Designing a minibinder against a Sulfuricurvum diguanylate cyclase

A phenylalanine on one of the target's helices sits in the middle of this site, approached by side chains from both helices of a 66-residue minibinder. The target is a diguanylate cyclase, or possibly one domain of it, from an unclassified Sulfuricurvum. Every structure and binding change described here is a computational prediction rather than an observation.

Target sequence: MRHVVVFTDITKLNQLATQDVLTQVANRFKFDQVLEHSIALSQRYGRPLSIMIIDVDHFKAVNDTYGHLIGDEVLKKLAKILSDGIRKSDVIARWGGEEFVVLLPDSELTSAVKLAETLRAKVAESDFTPAKNMTCSIGVVRWNDGDTPDQLLKRVDEKLYTAKESGRNRVIS

Starting binder sequence: SGETSSERMRRRMRDIPRLRALSRIYKAALDALKASEGGEERERAIEVVLRAMGRFNEALAEANRQ

The predicted pose of the binder on its target:
């Protein structure tokens, strides 16, 4: 009896530590663990690795117009579209309030960009009523030999920012 | 919305390594809890996890504030 309670407590705490409550995808903490591990594997075995960061265009306006409950529904639907569009070996996480990140093991940059364009198009054609049509901006990078997790994340963040500055609703790699 | 592109980039560049450092502390706390054997050791390990989780989540909320 005590051992069952102890395992249940640790399991629940670990779940809270690694999952986003709203969207049920991994949280930022979990993504950091997976990223560090994946970079180590890519370095050891010479395998390609890519990441993308996805941000909902004009999300503040959705919250301002429809309230946070509708904004939350937009994020949940976005997370489902993204999750349904990636492979089992891929990892999606909520990176920030309106940002998601995807880890793509064994993926060259060209494959990652192709997937990002597919995801962007699926979001753009989806109905988020009452918010109607939403779009997202995406930065994509490939891990380069010698990149630390910090360096990789900084580069993908720069690509996302360029996507937003150049007009949103686009992929920059 | 008063933040310039240069200010945003510098802020996010600082946030990335800060959050990763807190993430490592948080992971170490979780690993210690998993290794704990019960009683007072486990209770203290839980307190360490909750504190590390709180620090990480506070830093994340600050990083997400626009």
């Amino acid at each position: 009896m005590r051992h069952v309670v102890v395992f249940t407590d640790i399991t629940k705490l670990n779940q809270l530590a690694t999952q986003d409550v709203l969207t049920q995808v991994a949280n930022r903490f979990k993504f950091d663990q997976v990223l560090e591990h994946s970079i180590a594997l890519s370095q050891r075995y010479g395998r390609p690795l890519s990441i993308m960061i996805i941000d909902v265009d004009h999300f503040k306006a959705v919250n301002d117009t429809y309230g946070h409950l509708i904004g939350d529904e937009v994020l949940k639907k976005l997370a489902k579209i993204l999750s349904d569009g990636i492979r089992k070996s891929d990892v999606i996480a909520r990176w920030g309030g309106e940002e998601f990140v995807v880890l793509l093991p064994d993926s060259e940059l060209t494959s990652a960009v192709k997937l990002a364009e597919t995801l962007r198009a699926k979001v753009a054609e989806s109905d988020f009523t009452p918010a109607k049509n939403m779009t997202c901006s995406i930065g994509v990078v490939r891990w380069n030999d010698g990149d630390t997790p910090d360096q990789l994340l900084k580069r993908v963040d720069e690509k996302l920012y360029t996507a937003k500055e150049s007009g949103r609703n686009r992929v920059i790699s | 919305s008063g933040e310039t592109s240069s200010e945003r980039m510098r802020r996010r560049m600082r946030d990335i390594p800060r959050l990763r450092a807190l993430s490592r502390i948080y992971k170490a706390a979780l690993d210690a809890l998993k290794a704990s054997e019960g009683g007072e050791e486990r209770e203290r390990a839980i307190e360490v996890v909750l504190r590390a989780m709180g620090r990480f989540n506070e830093a994340l909320a600050e990083a997400n504030r626009q």

That phenylalanine is the target's F29. To one side lie the target's nonpolar I10, L13 and A17, and to the other a charged stretch including D150, K154 and D157. Each trial edits the binder and is compared with the reference, the best design so far, which is initially the starting sequence.

Trial 1. In silico, the affinity of the L60->W variant falls far below that of the reference. In helix 2, binder L60 rests against target R28, and tryptophan keeps that contact while reaching target W95. Meanwhile, binder R12 and I16 lose their packing against target D157 and L153, respectively. The larger ring may shift helix 1 in this design, though that is only an inference.

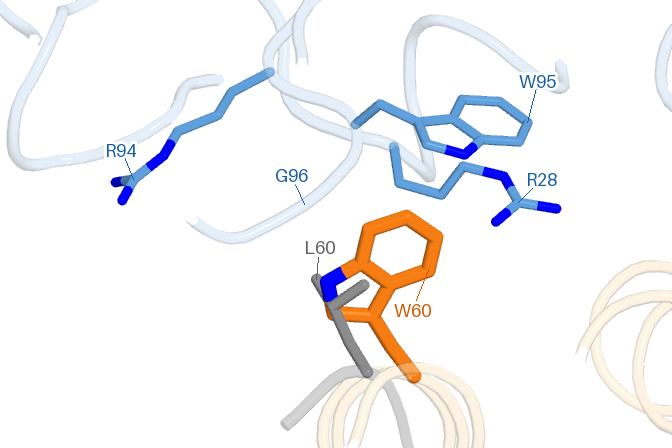
L60->W beside target R28, R94, W95 and G96, with the old side chain gray, the new one orange and target residues blue. Dashes in these pictures mark polar contacts in a single prediction; the text follows the consensus of the predictions, so the two can differ.

Trial 2. When K34->E and R42->N are introduced into the reference, predicted binding is weakened. Binder K34 only grazes target N14, while R42 lies against target V6 and I10, and neither replacement holds a lasting contact. Asparagine may be too short to cover that nonpolar patch, but the two edits cannot be judged separately.

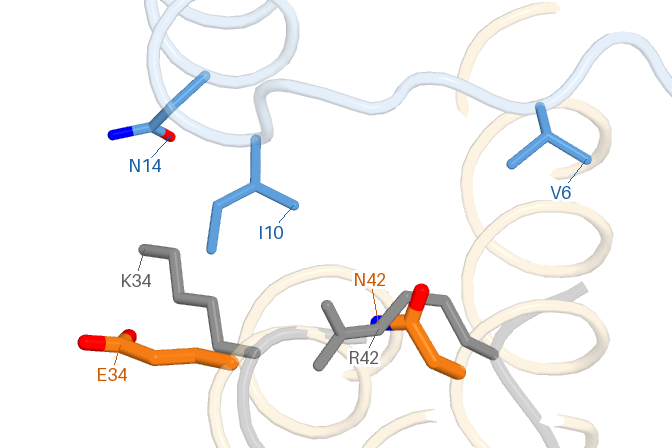
R42->N and K34->E near target V6, I10 and N14.

Trial 3. Note that I16->D with R20->Y is expected to weaken the complex greatly. In the reference, binder I16 nestles among target D150, L153 and K154, and R20 touches P149 and forms a salt bridge with D150. The variant cannot be placed reliably on the target. Plausibly, adding an acid beside D150 while removing its positive partner makes these surfaces a poor match.

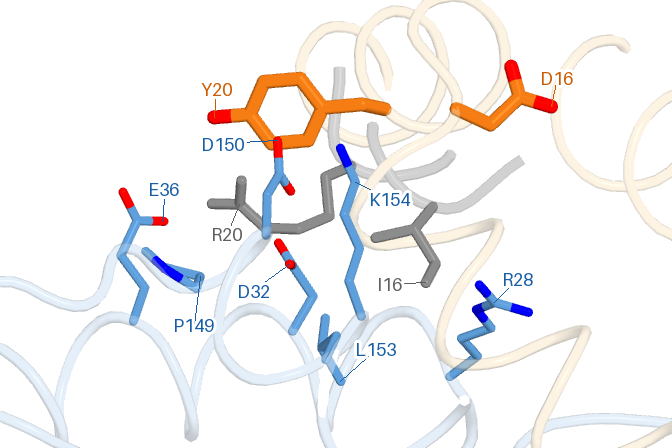
R20->Y and I16->D laid onto the reference pose, near target P149, D150, L153 and K154.

Trial 4. Y26->F with F56->S, compared with the reference, is predicted to reduce affinity sharply. Binder Y26 covers target A17 and F29, while F56 meets R28 and F29 from the other helix. No dependable bound arrangement emerges for the variant. Losing a whole ring at position 56 is a bigger chemical change than losing a hydroxyl at 26, but neither edit is tested alone.

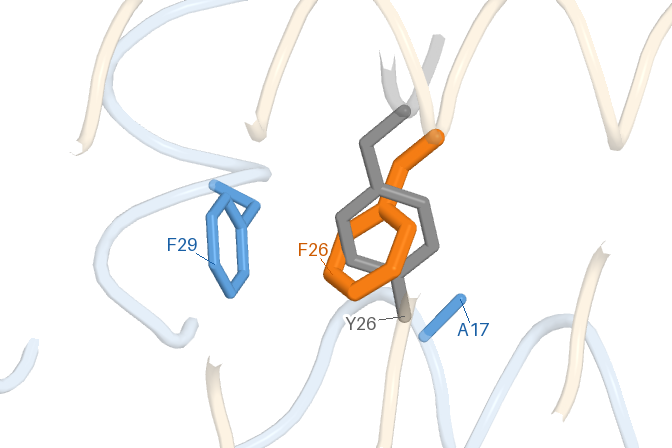
Y26->F beside target A17 and F29.

Trial 5. What K34->H does to modelled binding is weaken it. Where the binder's lysine only brushes target N14, histidine makes a hydrogen bond to it. The contacts do not explain the decline, and a new hydrogen bond is evidently no guarantee of a better prediction.

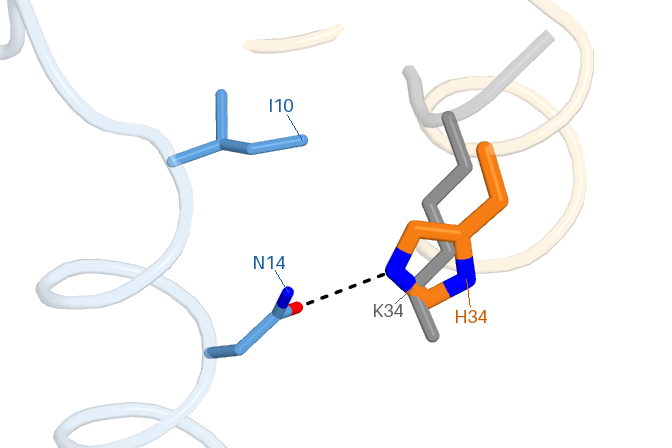
K34->H near target I10 and N14.

Trial 6. Computed for M9->A with L50->F: much weaker binding to the target. Binder M9 lies against target E158 and Y161, and L50 just reaches target L13. The variant's position on the target is uncertain. Alanine removes nonpolar surface from helix 1 and phenylalanine adds bulk to helix 2, so either could be responsible.

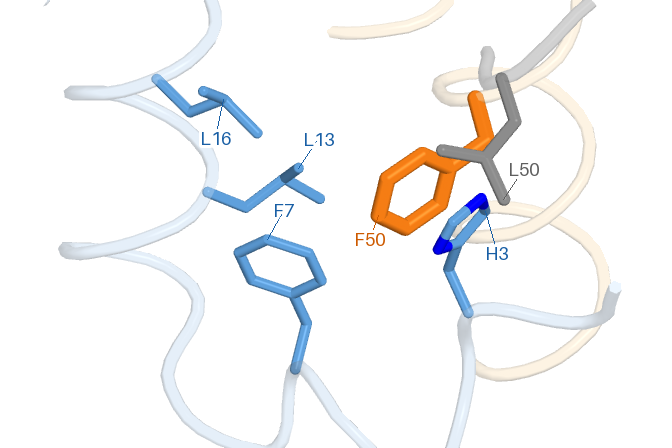
L50->F near target H3, F7, L13 and L16.

Trial 7. In silico, the variant with S5->P and L60->W improves on the reference in affinity. Binder P5 touches target Y161, as serine did, and proline is often comfortable at the start of a helix. Binder W60 now extends beyond target R28 to R94, W95 and G96, and hydrogen-bonds to the W95 backbone. Binder L19 also gains contact with target R28, and N64 bonds to the target's G97 backbone. Since L60->W alone fared badly, the proline may permit a fit that accommodates the ring. Both edits enter the reference.

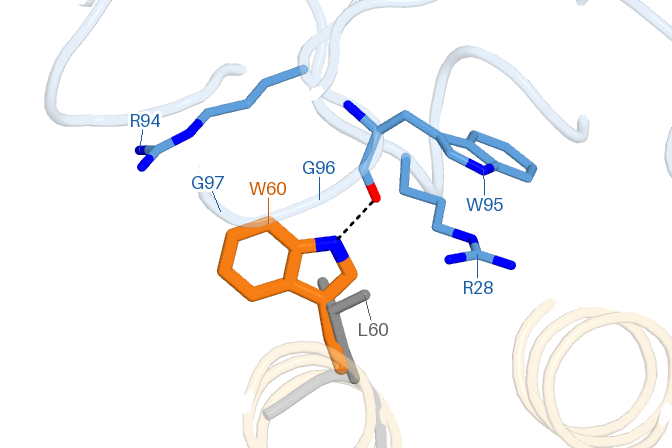
L60->W among target R28, R94, W95, G96 and G97.

Trial 8. When M9->I and Y26->R are introduced into the reference, predicted binding is greatly weakened. Branched isoleucine loses the contact that binder M9 makes with target Y161. Binder R26 still touches target F29, but trades tyrosine's packing against A17 for a hydrogen bond to its backbone. The shorter reach at 9, the charge in a nonpolar patch, or both may be costly.

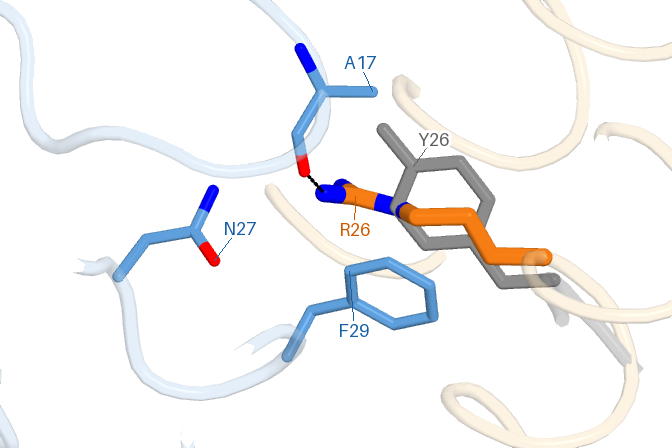
Y26->R beside target A17, N27 and F29.

Trial 9. Note that I16->L with L50->F is expected to weaken the complex severely. The binder's new leucine keeps target D150 and L153 but loses K154, and F50 moves from target F7 to H3 and L13. Binder R8 also loses its salt bridge with target D157 and its contact with Y161, while R12 stops packing against D157. This suggests that helix 1 has shifted. Both variants containing F50 fare very poorly, although each carries a second edit.

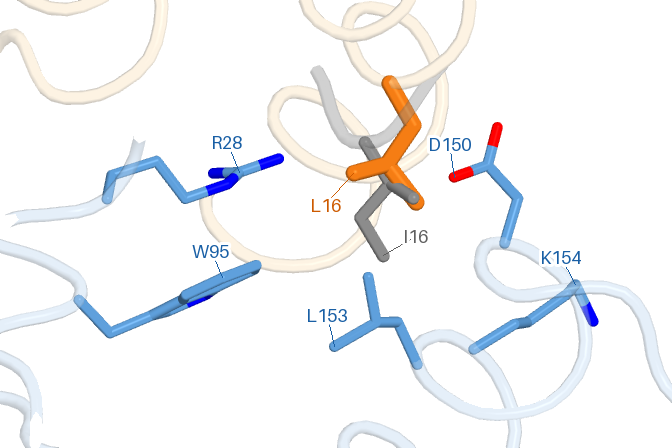
I16->L near target R28, W95, D150, L153 and K154.

Trial 10. S23->K, compared with the reference, is predicted to reduce affinity drastically. Binder S23 sits against target D32, so lysine might seem to offer a salt bridge, yet the variant has no trustworthy docked position. The likely explanation is space, since a long side chain may not fit where serine lies so close to the target.

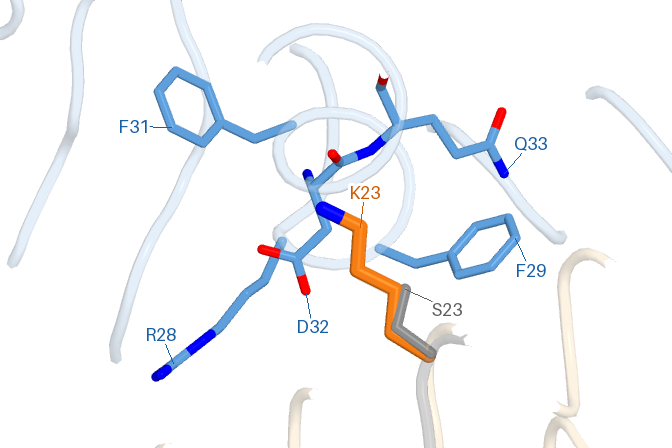
S23->K laid onto the reference pose, near target R28, F29, F31, D32 and Q33.

Trial 11. What R8->H with R42->Q does to modelled binding is weaken it. Binder R8 forms a salt bridge with target D157 and leans on Y161, though it also lies near the like charge of K164. Histidine keeps both partners but replaces the salt bridge with a hydrogen bond. Binder Q42 retains the contact with target I10, while I16 loses target K154. The missing charge pair is a plausible cause, but it is not isolated.

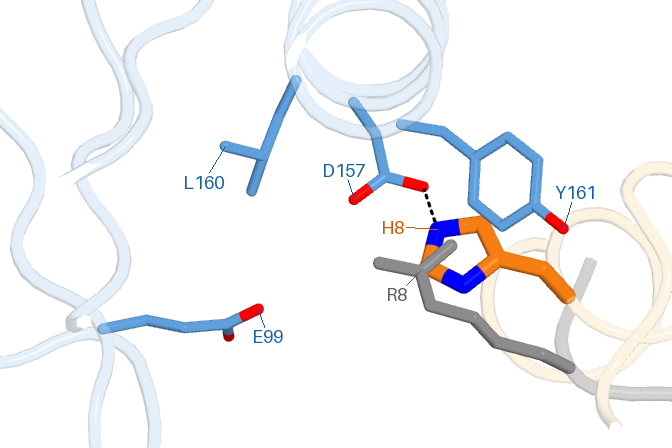
R8->H near target E99, D157, L160 and Y161.

Trial 12. Computed for Y26->L with K34->H: tighter binding to the target. Binder L26 keeps target F29 but gives up A17, and H34 lightly touches target I10 and N14 where lysine made no lasting contact. Binder S23 now reaches target F29, and M53 reaches L13. The smaller leucine may let its neighbours settle closer. K34->H alone was unfavorable in an earlier reference, so the gain is credited to the pair, and both are carried forward.

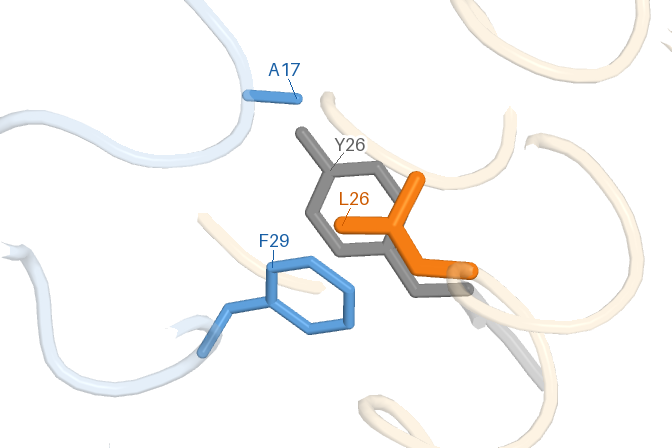
Y26->L beside target A17 and F29.

Trial 13. In silico, the affinity of the P17->K variant rises above that of the reference. Both residues only skim target D150, and binder I16 actually loses its contact there, so direct contacts do not explain the gain. Lysine may help by restoring a backbone hydrogen bond within helix 1, or by putting positive charge near the aspartate. K17 joins the reference.

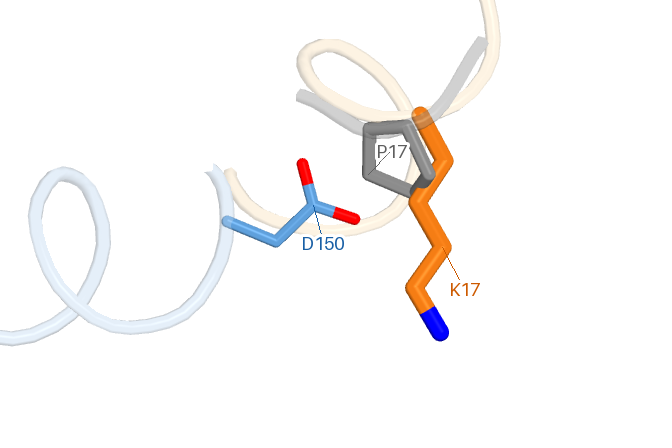
P17->K beside target D150.

Trial 14. When M53->L and N64->A are introduced into the reference, predicted binding is essentially unchanged. Binder L53 retains target L16 and A17 but loses L13. Binder A64 still touches target G96 but loses G97 and the hydrogen bond to its backbone. These lost contacts appear dispensable, at least in this combination, and the reference stays as it is.

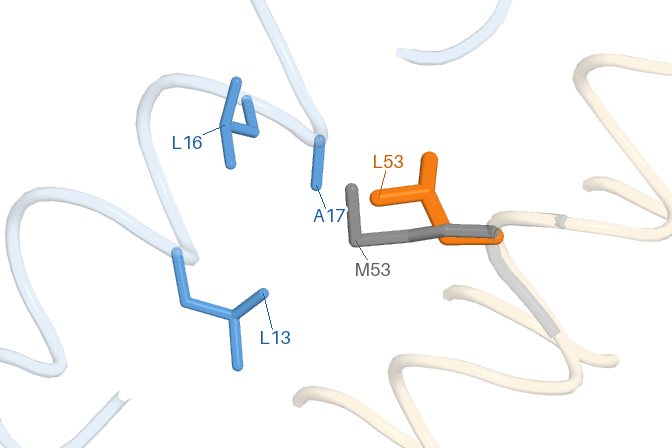
M53->L beside target L13, L16 and A17.

Trial 15. Note that R51->Y is expected to leave the strength of the complex about the same. Binder R51 lies near target R2, a like charge, whereas tyrosine makes no persistent contact. The repulsion is probably minor at this edge of the interface, and the edit is not kept.

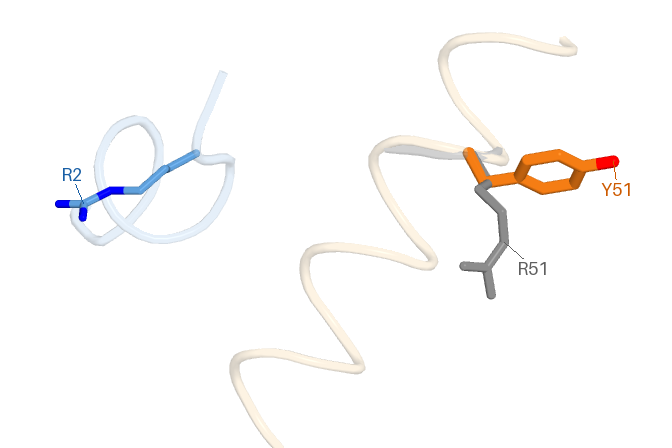
R51->Y near target R2.

Trial 16. E47->P, compared with the reference, is predicted to preserve affinity. Binder E47 makes only glancing contact with target R2, V4 and V5, and proline makes none that lasts. There seems to be little to lose here, although proline can strain a helix. The reference keeps E47.

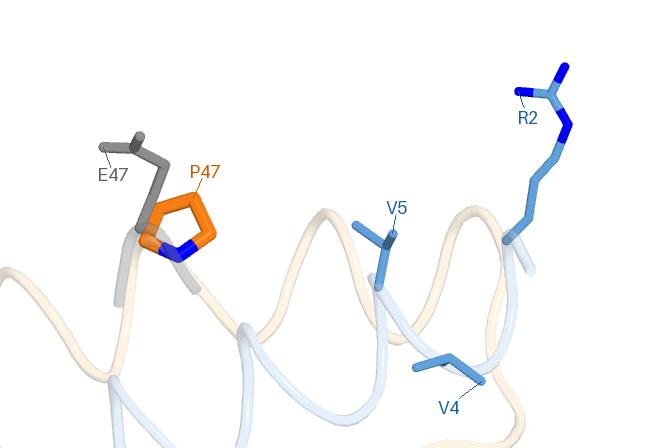
E47->P near target R2, V4 and V5.

Trial 17. What M13->Q with L26->Y does to modelled binding is weaken it. Binder M13 spans target D150 and K154, while glutamine touches only K154. Binder Y26 regains target A17 and hydrogen-bonds to its backbone, but M53 loses target L13, the contact it gained in trial 12. This fits a preference for leucine at 26, though the more polar residue at 13 may contribute too.

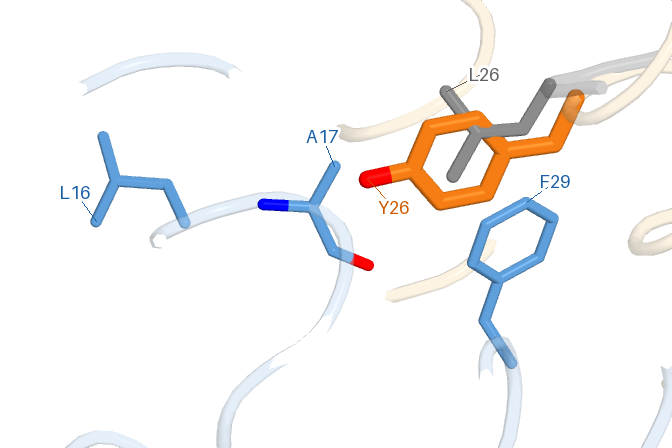
L26->Y beside target L16, A17 and F29.

The best design overall comes from trial 13 and carries S5->P, P17->K, Y26->L, K34->H and L60->W. Its predicted binding is far better than that of the starting design, and its interface is modelled with confidence.

Final binder sequence: SGETPSERMRRRMRDIKRLRALSRILKAALDALHASEGGEERERAIEVVLRAMGRFNEAWAEANRQ

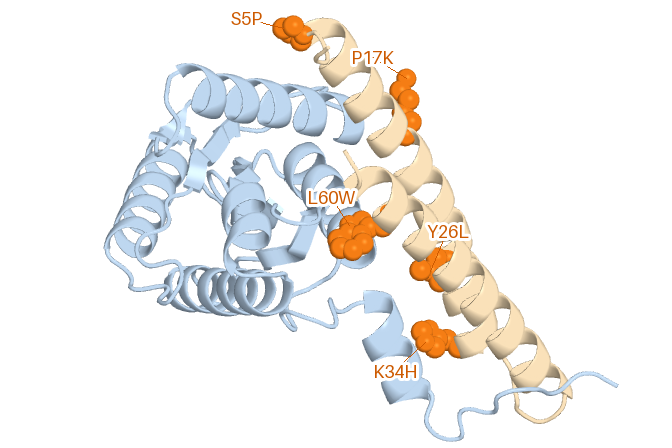
The whole final complex, with the target pale blue, the binder pale orange and side chains that differ from the start shown as orange spheres.

For this target, the predictions favor a nonpolar centre, with binder L26, L30 and F56 around target F29, and I46, V49, L50 and M53 along the target's F7, L13 and L16. They favor a small residue at binder 23, where serine hydrogen-bonds to target D32. Along the charged stretch, they favor arginines at binder 8, 12 and 20, which pair with target D157, E99, D150 and E36, with nonpolar M9, M13 and I16 between them. Lysine is preferred to proline at 17.

Two choices depend on context: binder W60 beside target W95 is favored together with P5, and H34 beside target N14 together with L26. Binder positions 47, 51, 53 and 64 tolerate the changes tried. The predictions argue against lysine at 23 and, less certainly because the edits came in pairs, against an acid at 16, a charge at 26, a bulky ring at 50, a small polar residue at 56, and replacing the arginines at 8, 20 and 42 or the methionines at 9 and 13.